# Notebook: a nanobody against a Malassezia TRAPP subunit

## The target and its site

The target is trafficking protein particle complex subunit 6B from the yeast Malassezia, part of a family of complexes that help tether transport vesicles to membranes. The sequence modelled may be one domain of it.

Target sequence: MAATLAQSAAYKTKRANDMVAQLHLDDPDARVPPALSSADEAEMANSRMEAVGAHAGACLVERLATDRPRTKDTLERVKFVCKELWTTVWDKQIDNLRTNHRGVFVLQDNHFRPLLGVRDAPVYVAQQLAYATGIIQGALRRLGVAASVHADASAMPQCAFHVRVAT

The site joins three kinds of surface. Strands supply D95 to T99, V104, V106, H150, H162 and R164; a helix supplies L75, K79, C82 and K83; loops add I94, N100, H101 and R102. It is rich in positive charge, with greasy patches between.

The binder is a nanobody, which grips its target mainly through three loops, CDR1 to CDR3. Residues are numbered sequentially along each chain.

Starting binder: EVQLAESGGGLVEPGGSLRLSCAASGRDFEIYSMGWGRQAPGKQRELVATISTDGSTKYVDSVKGRFTISRDNAKNTVYLQMNSLKPEDTAVYYCNAEISSEWGPGGDSWGQGTQVTVSS

Modelled complex:
């Protein structure tokens, strides 16, 4: 029982990561950069990881939403990211979806898998947040929603993604 | 996560006025429905005024016409103007921030409170 569950979780995580890699991530070397000695180099690495995420998110939408209903409801598009996409990438759904119903959404993951067990690794954390932010933004853009995304991981492993739809 | 700090409480005579302020910190102040609750000695805390994200307001009957809630999204601040104060308005007043949830638990934050005492 325990070994089977652990093997299944590990397999699903590997499969999701493999599927993302097969979606033509052009610069995988940026995923785990060495400790950077310059703020400019760190910003470039974060920006590259966000761009990688955005490409992956758009590609995932194309594969996962092949038979989705045509809708202009922004909330339903955000729910797709919270459920189908999040499960594909991180093997769980978003735990809490909050909104002001005026174009702002907060996607909360109480145990964000890339941050589980992480201690004193701010460069790694920043890269994981940039990747996740990119995935959300790229997926929403492919779904027809232009939005900015900001990640808050002040209470790790809890992470909240603040999505603001462009007017 | 939003953090709330109230100010403006004090001692006032019946019929007097006070203006409470609540400074909010954190990201995206405009996504929260804001409110003021109060807790009198020996009673349960009650919401007395709310202001939603679009500026719509609601009041309990006991304060309608006397209390006005407002918000300034540029300053991340919510106010409660209290006029024609009565001794029964004596309470600790708490700022409240709420966000509705499509699923999972709702978000609810309260400040530390500021004392308002209406005494003859």

Each round made one substitution in the running best, at first this starting design. Nothing here was measured: the structures are predictions, and each substitution's effect was inferred from how a structure prediction model rated the interface.

## CDR1 and CDR3 meet the strands

The first round took D to E at position 28, in CDR1, and ranked about the same; the running best stayed as it was. D28 had hydrogen-bonded to the target's H162 and formed a salt bridge with its R164. E28 paired with the target's R98 instead and lay against V106 and H162. Both side chains are negative, which probably explains why either could find an arginine partner.

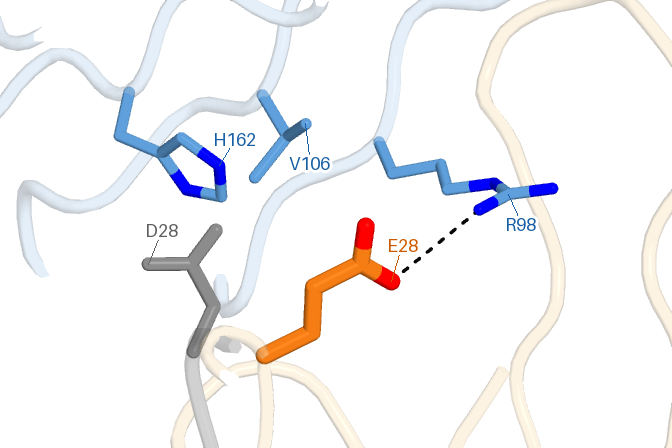
D28E beside the target's R98, V106 and H162, with the old binder laid onto the new pose; old side chain gray, new one orange, target residues blue. Only one of the repeated predictions is pictured each time, with dashes for its possible hydrogen bonds; the text counts only contacts that most of the models share.

Next came S to D at position 101, in CDR3. It ranked worse and was not kept. S101 had hydrogen-bonded to the target's N96, whereas D101 could not be placed with confidence. The larger, charged side chain may simply have suited this spot less well than small serine.

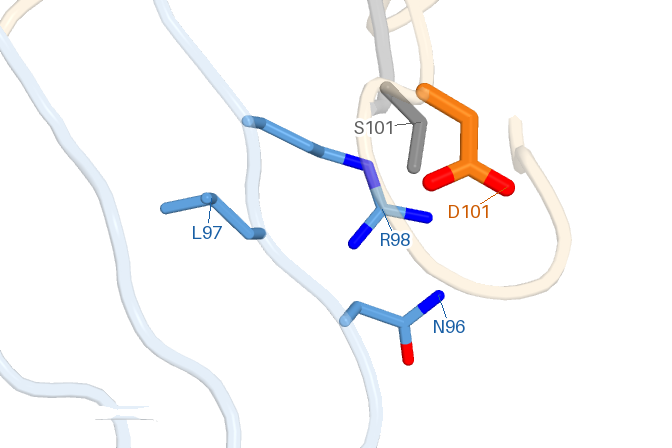
S101D, with the target's N96, L97 and R98.

Position 28 then went from D to R, which ranked worse, so D28 stayed. The salt bridge to the target's R164 had depended on a negative charge. Arginine reverses that charge and would be expected to repel R164, and the model settled on no clear placement for it.

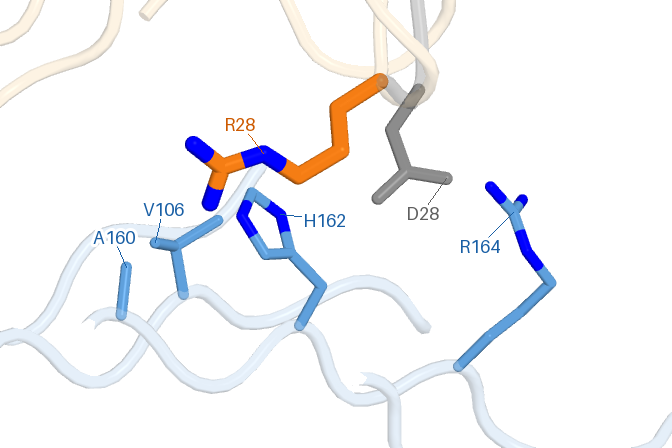
D28R laid onto the earlier design's pose, with the target's V106, A160, H162 and R164.

With S to N at position 101, the design again ranked worse, and the serine was retained. N101 is polar and uncharged, yet its placement was as uncertain as that of D101. Charge alone therefore cannot account for both results; extra size is one feature the two replacements share.

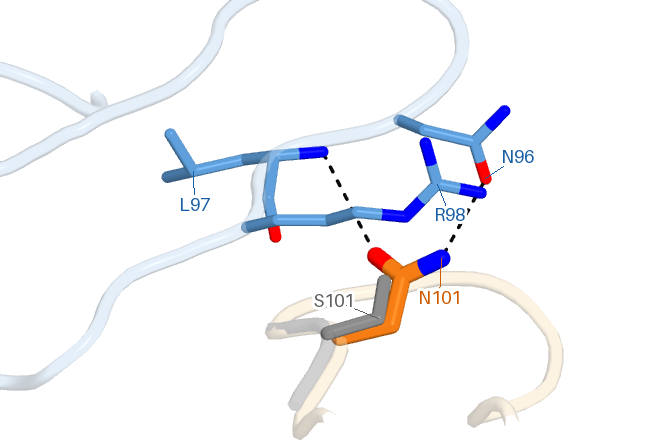
S101N, with the target's N96, L97 and R98.

## CDR2 and the centre of CDR1

D to G at position 54, in CDR2, ranked about the same and was not adopted. D54 had rested against the target's R102, and G54, with no side chain to offer, hardly met it. That contact probably contributed little.

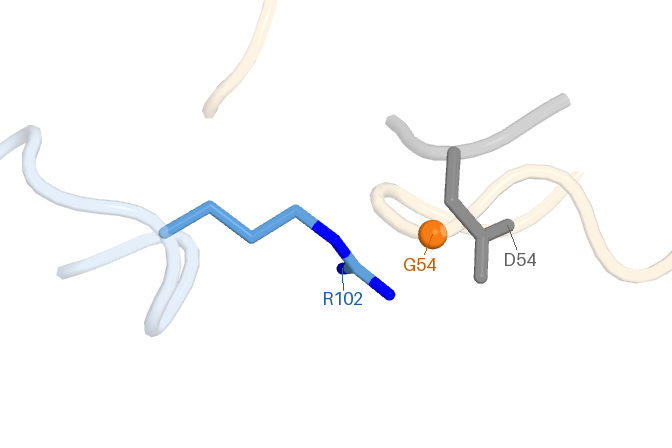
D54G, with the target's R102.

I to F at position 31, in CDR1, ranked worse, leaving I31 in the running best. The isoleucine had sat against the target's N100 and V104. Phenylalanine is also greasy but larger and aromatic, and its position was not predicted with confidence; the pocket may have little room for the ring.

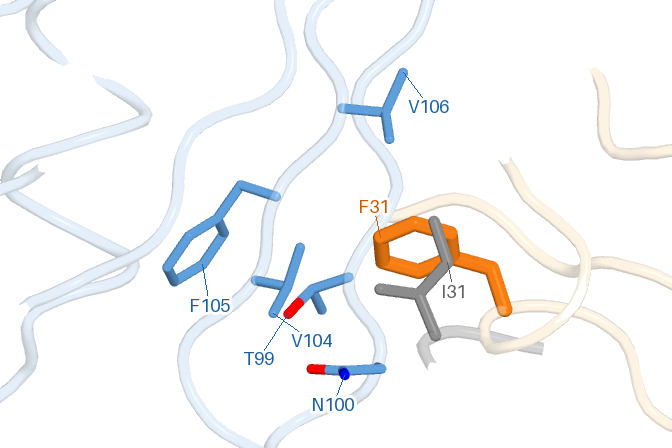
I31F, with the target's T99, N100, V104, F105 and V106.

## Along CDR3

E to W at position 102 ranked far worse and was dropped. E102 had been a busy residue: a salt bridge with the target's K79, a hydrogen bond to H101, a backbone pairing with L97, and contact with L75. No reliable placement emerged for W102. Tryptophan has no negative charge to offer K79, a likely part of the loss.

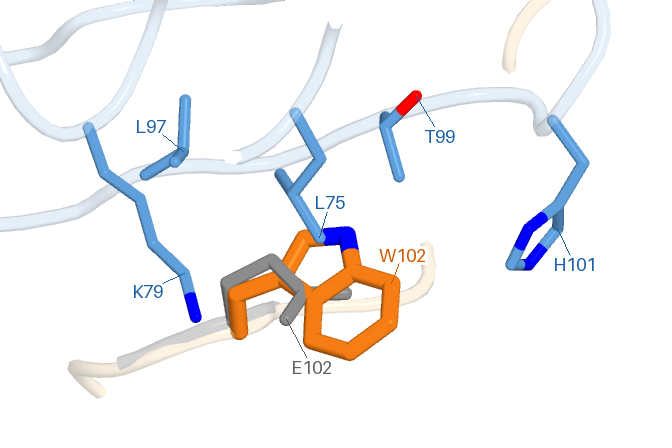
E102W, with the target's L75, K79, L97, T99 and H101.

S to G at position 100 ranked about the same, and the serine stayed. The backbone hydrogen bond between S100 and the target's T99 disappeared, leaving G100 only a slight contact with R98. Elsewhere, the binder's W103 gained contact with I94, while P105 lost its backbone hydrogen bond to N96. These mixed changes do not clearly explain the tie.

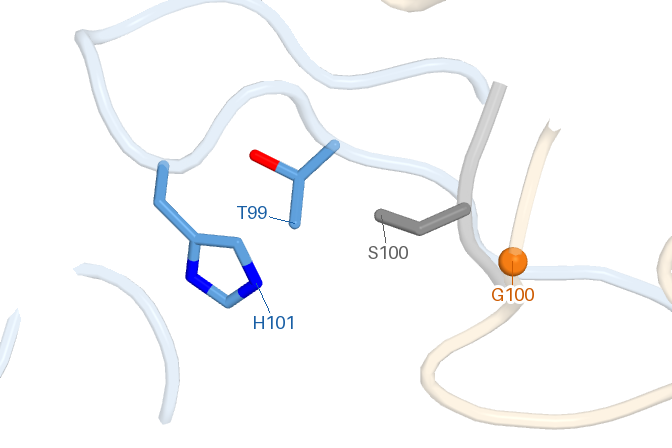
S100G, with the target's T99 and H101.

I to W at position 99 ranked better and became the new running best. I99 had touched the target's R98 and T99; W99 concentrated on R98. The binder's I31 shifted too, leaving N100 and reaching R98, T99 and V106, though P105 lost a backbone hydrogen bond to R98. Tryptophan's broad aromatic face is a plausible partner for an arginine side chain.

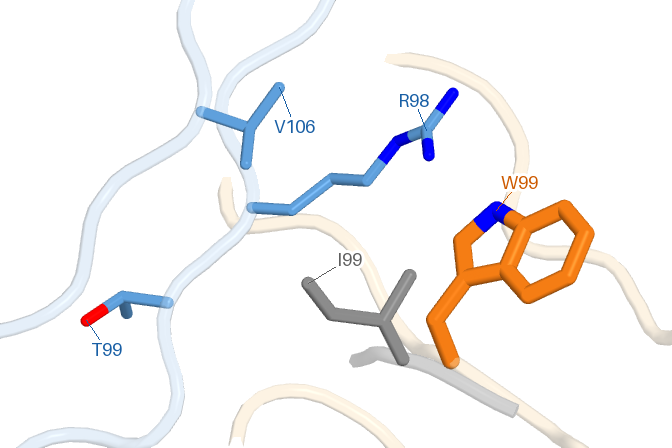
I99W, with the target's R98, T99 and V106.

## CDR1 revisited

On that W99 background, I to V at position 31 ranked better again and was carried forward. I31 had lain against the target's R98, T99 and V106; V31 met T99, V104 and V106. The binder's D28 also moved its salt bridge from R164 to R98. Valine is slightly smaller but still greasy, which may suit this valine-lined patch.

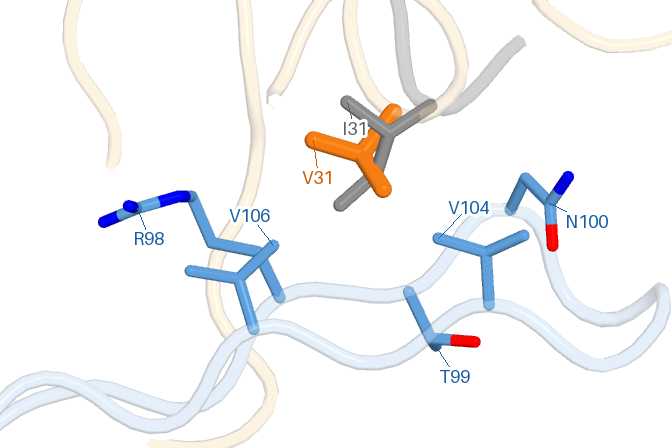
I31V, with the target's R98, T99, N100, V104 and V106.

D to N at position 28 ranked worse, so the aspartate remained. N28 kept the hydrogen bond to the target's H162 and still touched V106, but the salt bridge with R98 was gone. Asparagine is nearly the same size as aspartate, so the missing charge is the likeliest reason.

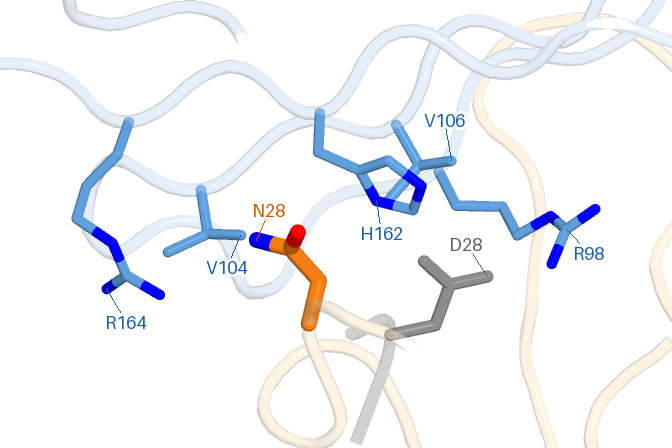
D28N, with the target's R98, V104, V106, H162 and R164.

## Charge and surface in CDR3

E to D at position 102 ranked worse and was not kept. The charge was unchanged, but D102 made only marginal contact with the target's L75, K79, L97, T99 and H101, where E102 had held a salt bridge and hydrogen bonds. The binder's D28 also swung back from R98 to R164. Aspartate is shorter, and probably could not reach as well.

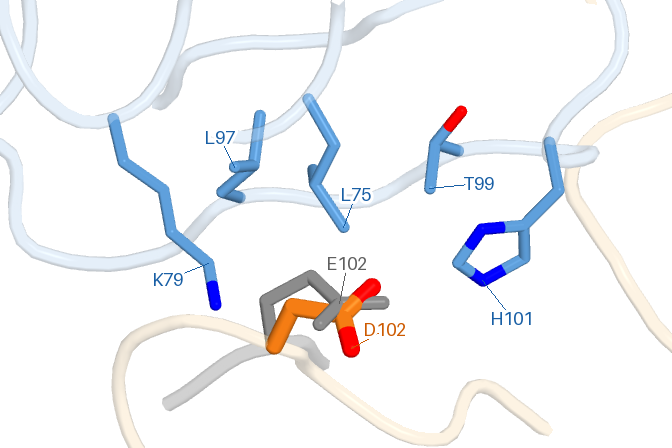
E102D, with the target's L75, K79, L97, T99 and H101.

W to Q at position 99 ranked far worse, and the tryptophan stayed. Q99 still lay against the target's R98 and even gained a hydrogen bond to it. Meanwhile the binder's S101 lost its hydrogen bonds to N96 and to the backbone of L97. The polar side chain apparently did not replace the aromatic surface of tryptophan.

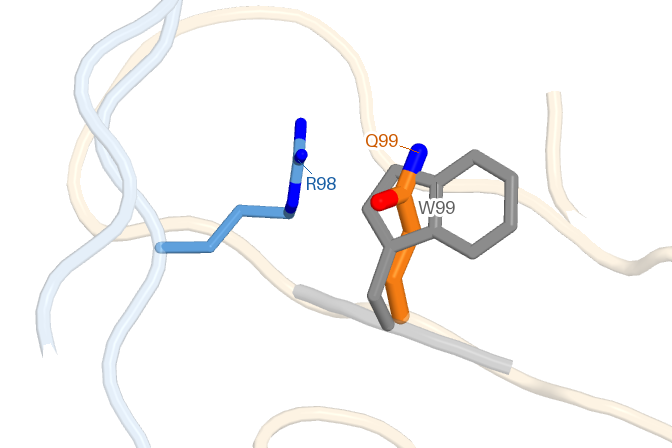
W99Q, with the target's R98.

## CDR2 and CDR1 at the loop and strands

D to Y at position 54 ranked worse, so D54 was retained. Y54 made fuller contact with the target's R102 than the aspartate had, and the binder's R27 gained a hydrogen bond to H150. Against that, E102 lost its hydrogen bond to H101. Whether that loss accounts for the result is unclear.

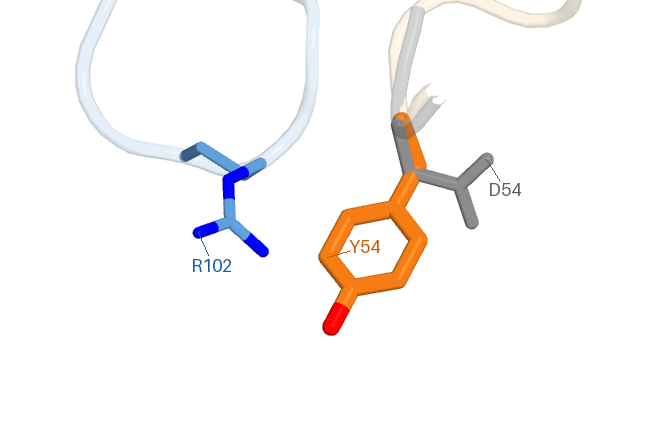
D54Y, with the target's R102.

D to H at position 28 ranked worse and went no further. H28 rested against the target's H162, but the salt bridge with R98 and the contact with V106 were lost. Histidine cannot supply the negative charge that an arginine attracts, in keeping with the other replacements here.

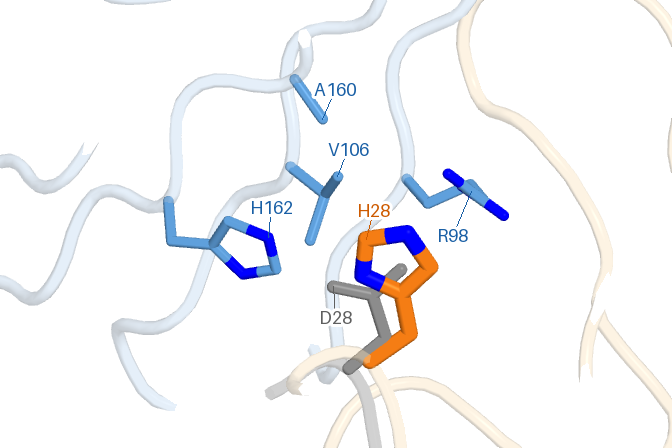
D28H, with the target's R98, V106, A160 and H162.

T to S at position 53, in CDR2, ranked far worse, and T53 was kept. Both side chains touched the target's N100. The binder's R27 gained a hydrogen bond to H150, while S101 lost one to the backbone of L97. Serine lacks only threonine's methyl group, and the contacts do not explain so large a drop.

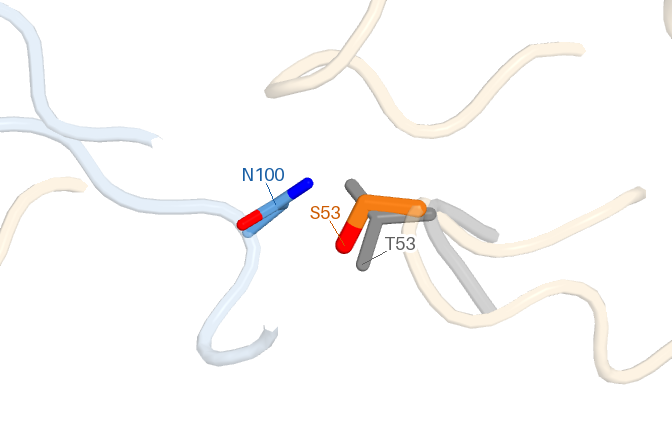
T53S, with the target's N100.

## Where CDR3 meets the helix

W to I at position 103 ranked far better and became the running best. W103 had lain against the target's K79, K83 and L97 and hydrogen-bonded to the backbone of I94. I103 gave up K79 and I94, but met C82, K83 and L97 and paired with L97 backbone to backbone. The binder's S101 lost its hydrogen bond to L97's backbone. A compact, greasy side chain may fit better between helix and strand.

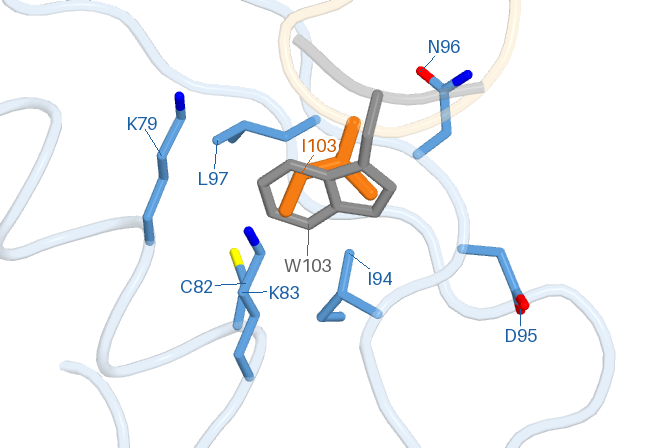
W103I, with the target's K79, C82, K83, I94, D95, N96 and L97.

## The best design overall

The best design carries I99W, I31V and W103I together. It ranked far better than the starting binder, and its interface was predicted with confidence.

Final binder: EVQLAESGGGLVEPGGSLRLSCAASGRDFEVYSMGWGRQAPGKQRELVATISTDGSTKYVDSVKGRFTISRDNAKNTVYLQMNSLKPEDTAVYYCNAEWSSEIGPGGDSWGQGTQVTVSS

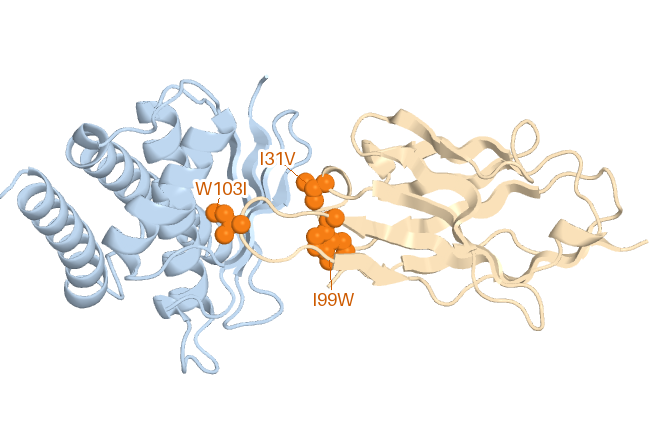
The whole final complex, target pale blue and binder pale orange, with the side chains that differ from the start as orange spheres.

## What this target wants from a binder

The predictions favor a binder that answers the site's positive charge at two points. Position 28 wants a negative side chain near the target's R98 and R164: glutamate matched aspartate in the starting design, while arginine, asparagine and histidine all ranked worse. Position 102 wants glutamate, with both its charge and its length, to engage K79 and H101; aspartate and tryptophan fell behind.

Between those points, the predictions favor greasy or aromatic surface of the right size. Position 31 suits a small branched side chain such as valine, not phenylalanine. Position 99 favors tryptophan against R98, over isoleucine and especially glutamine. Position 103 favors isoleucine over tryptophan beside C82, K83 and L97.

Position 101 is best left as serine, since aspartate and asparagine both ranked worse. Threonine is preferred at position 53, for reasons the contacts leave open. Positions 54 and 100 seem more forgiving, as glycine changed little at either in the starting design, but tyrosine at 54 ranked worse later on. The things to avoid are lost or reversed charge at 28, a shortened or uncharged side chain at 102, and added bulk at 31 or 101. Whether any of these designs truly binds remains unknown.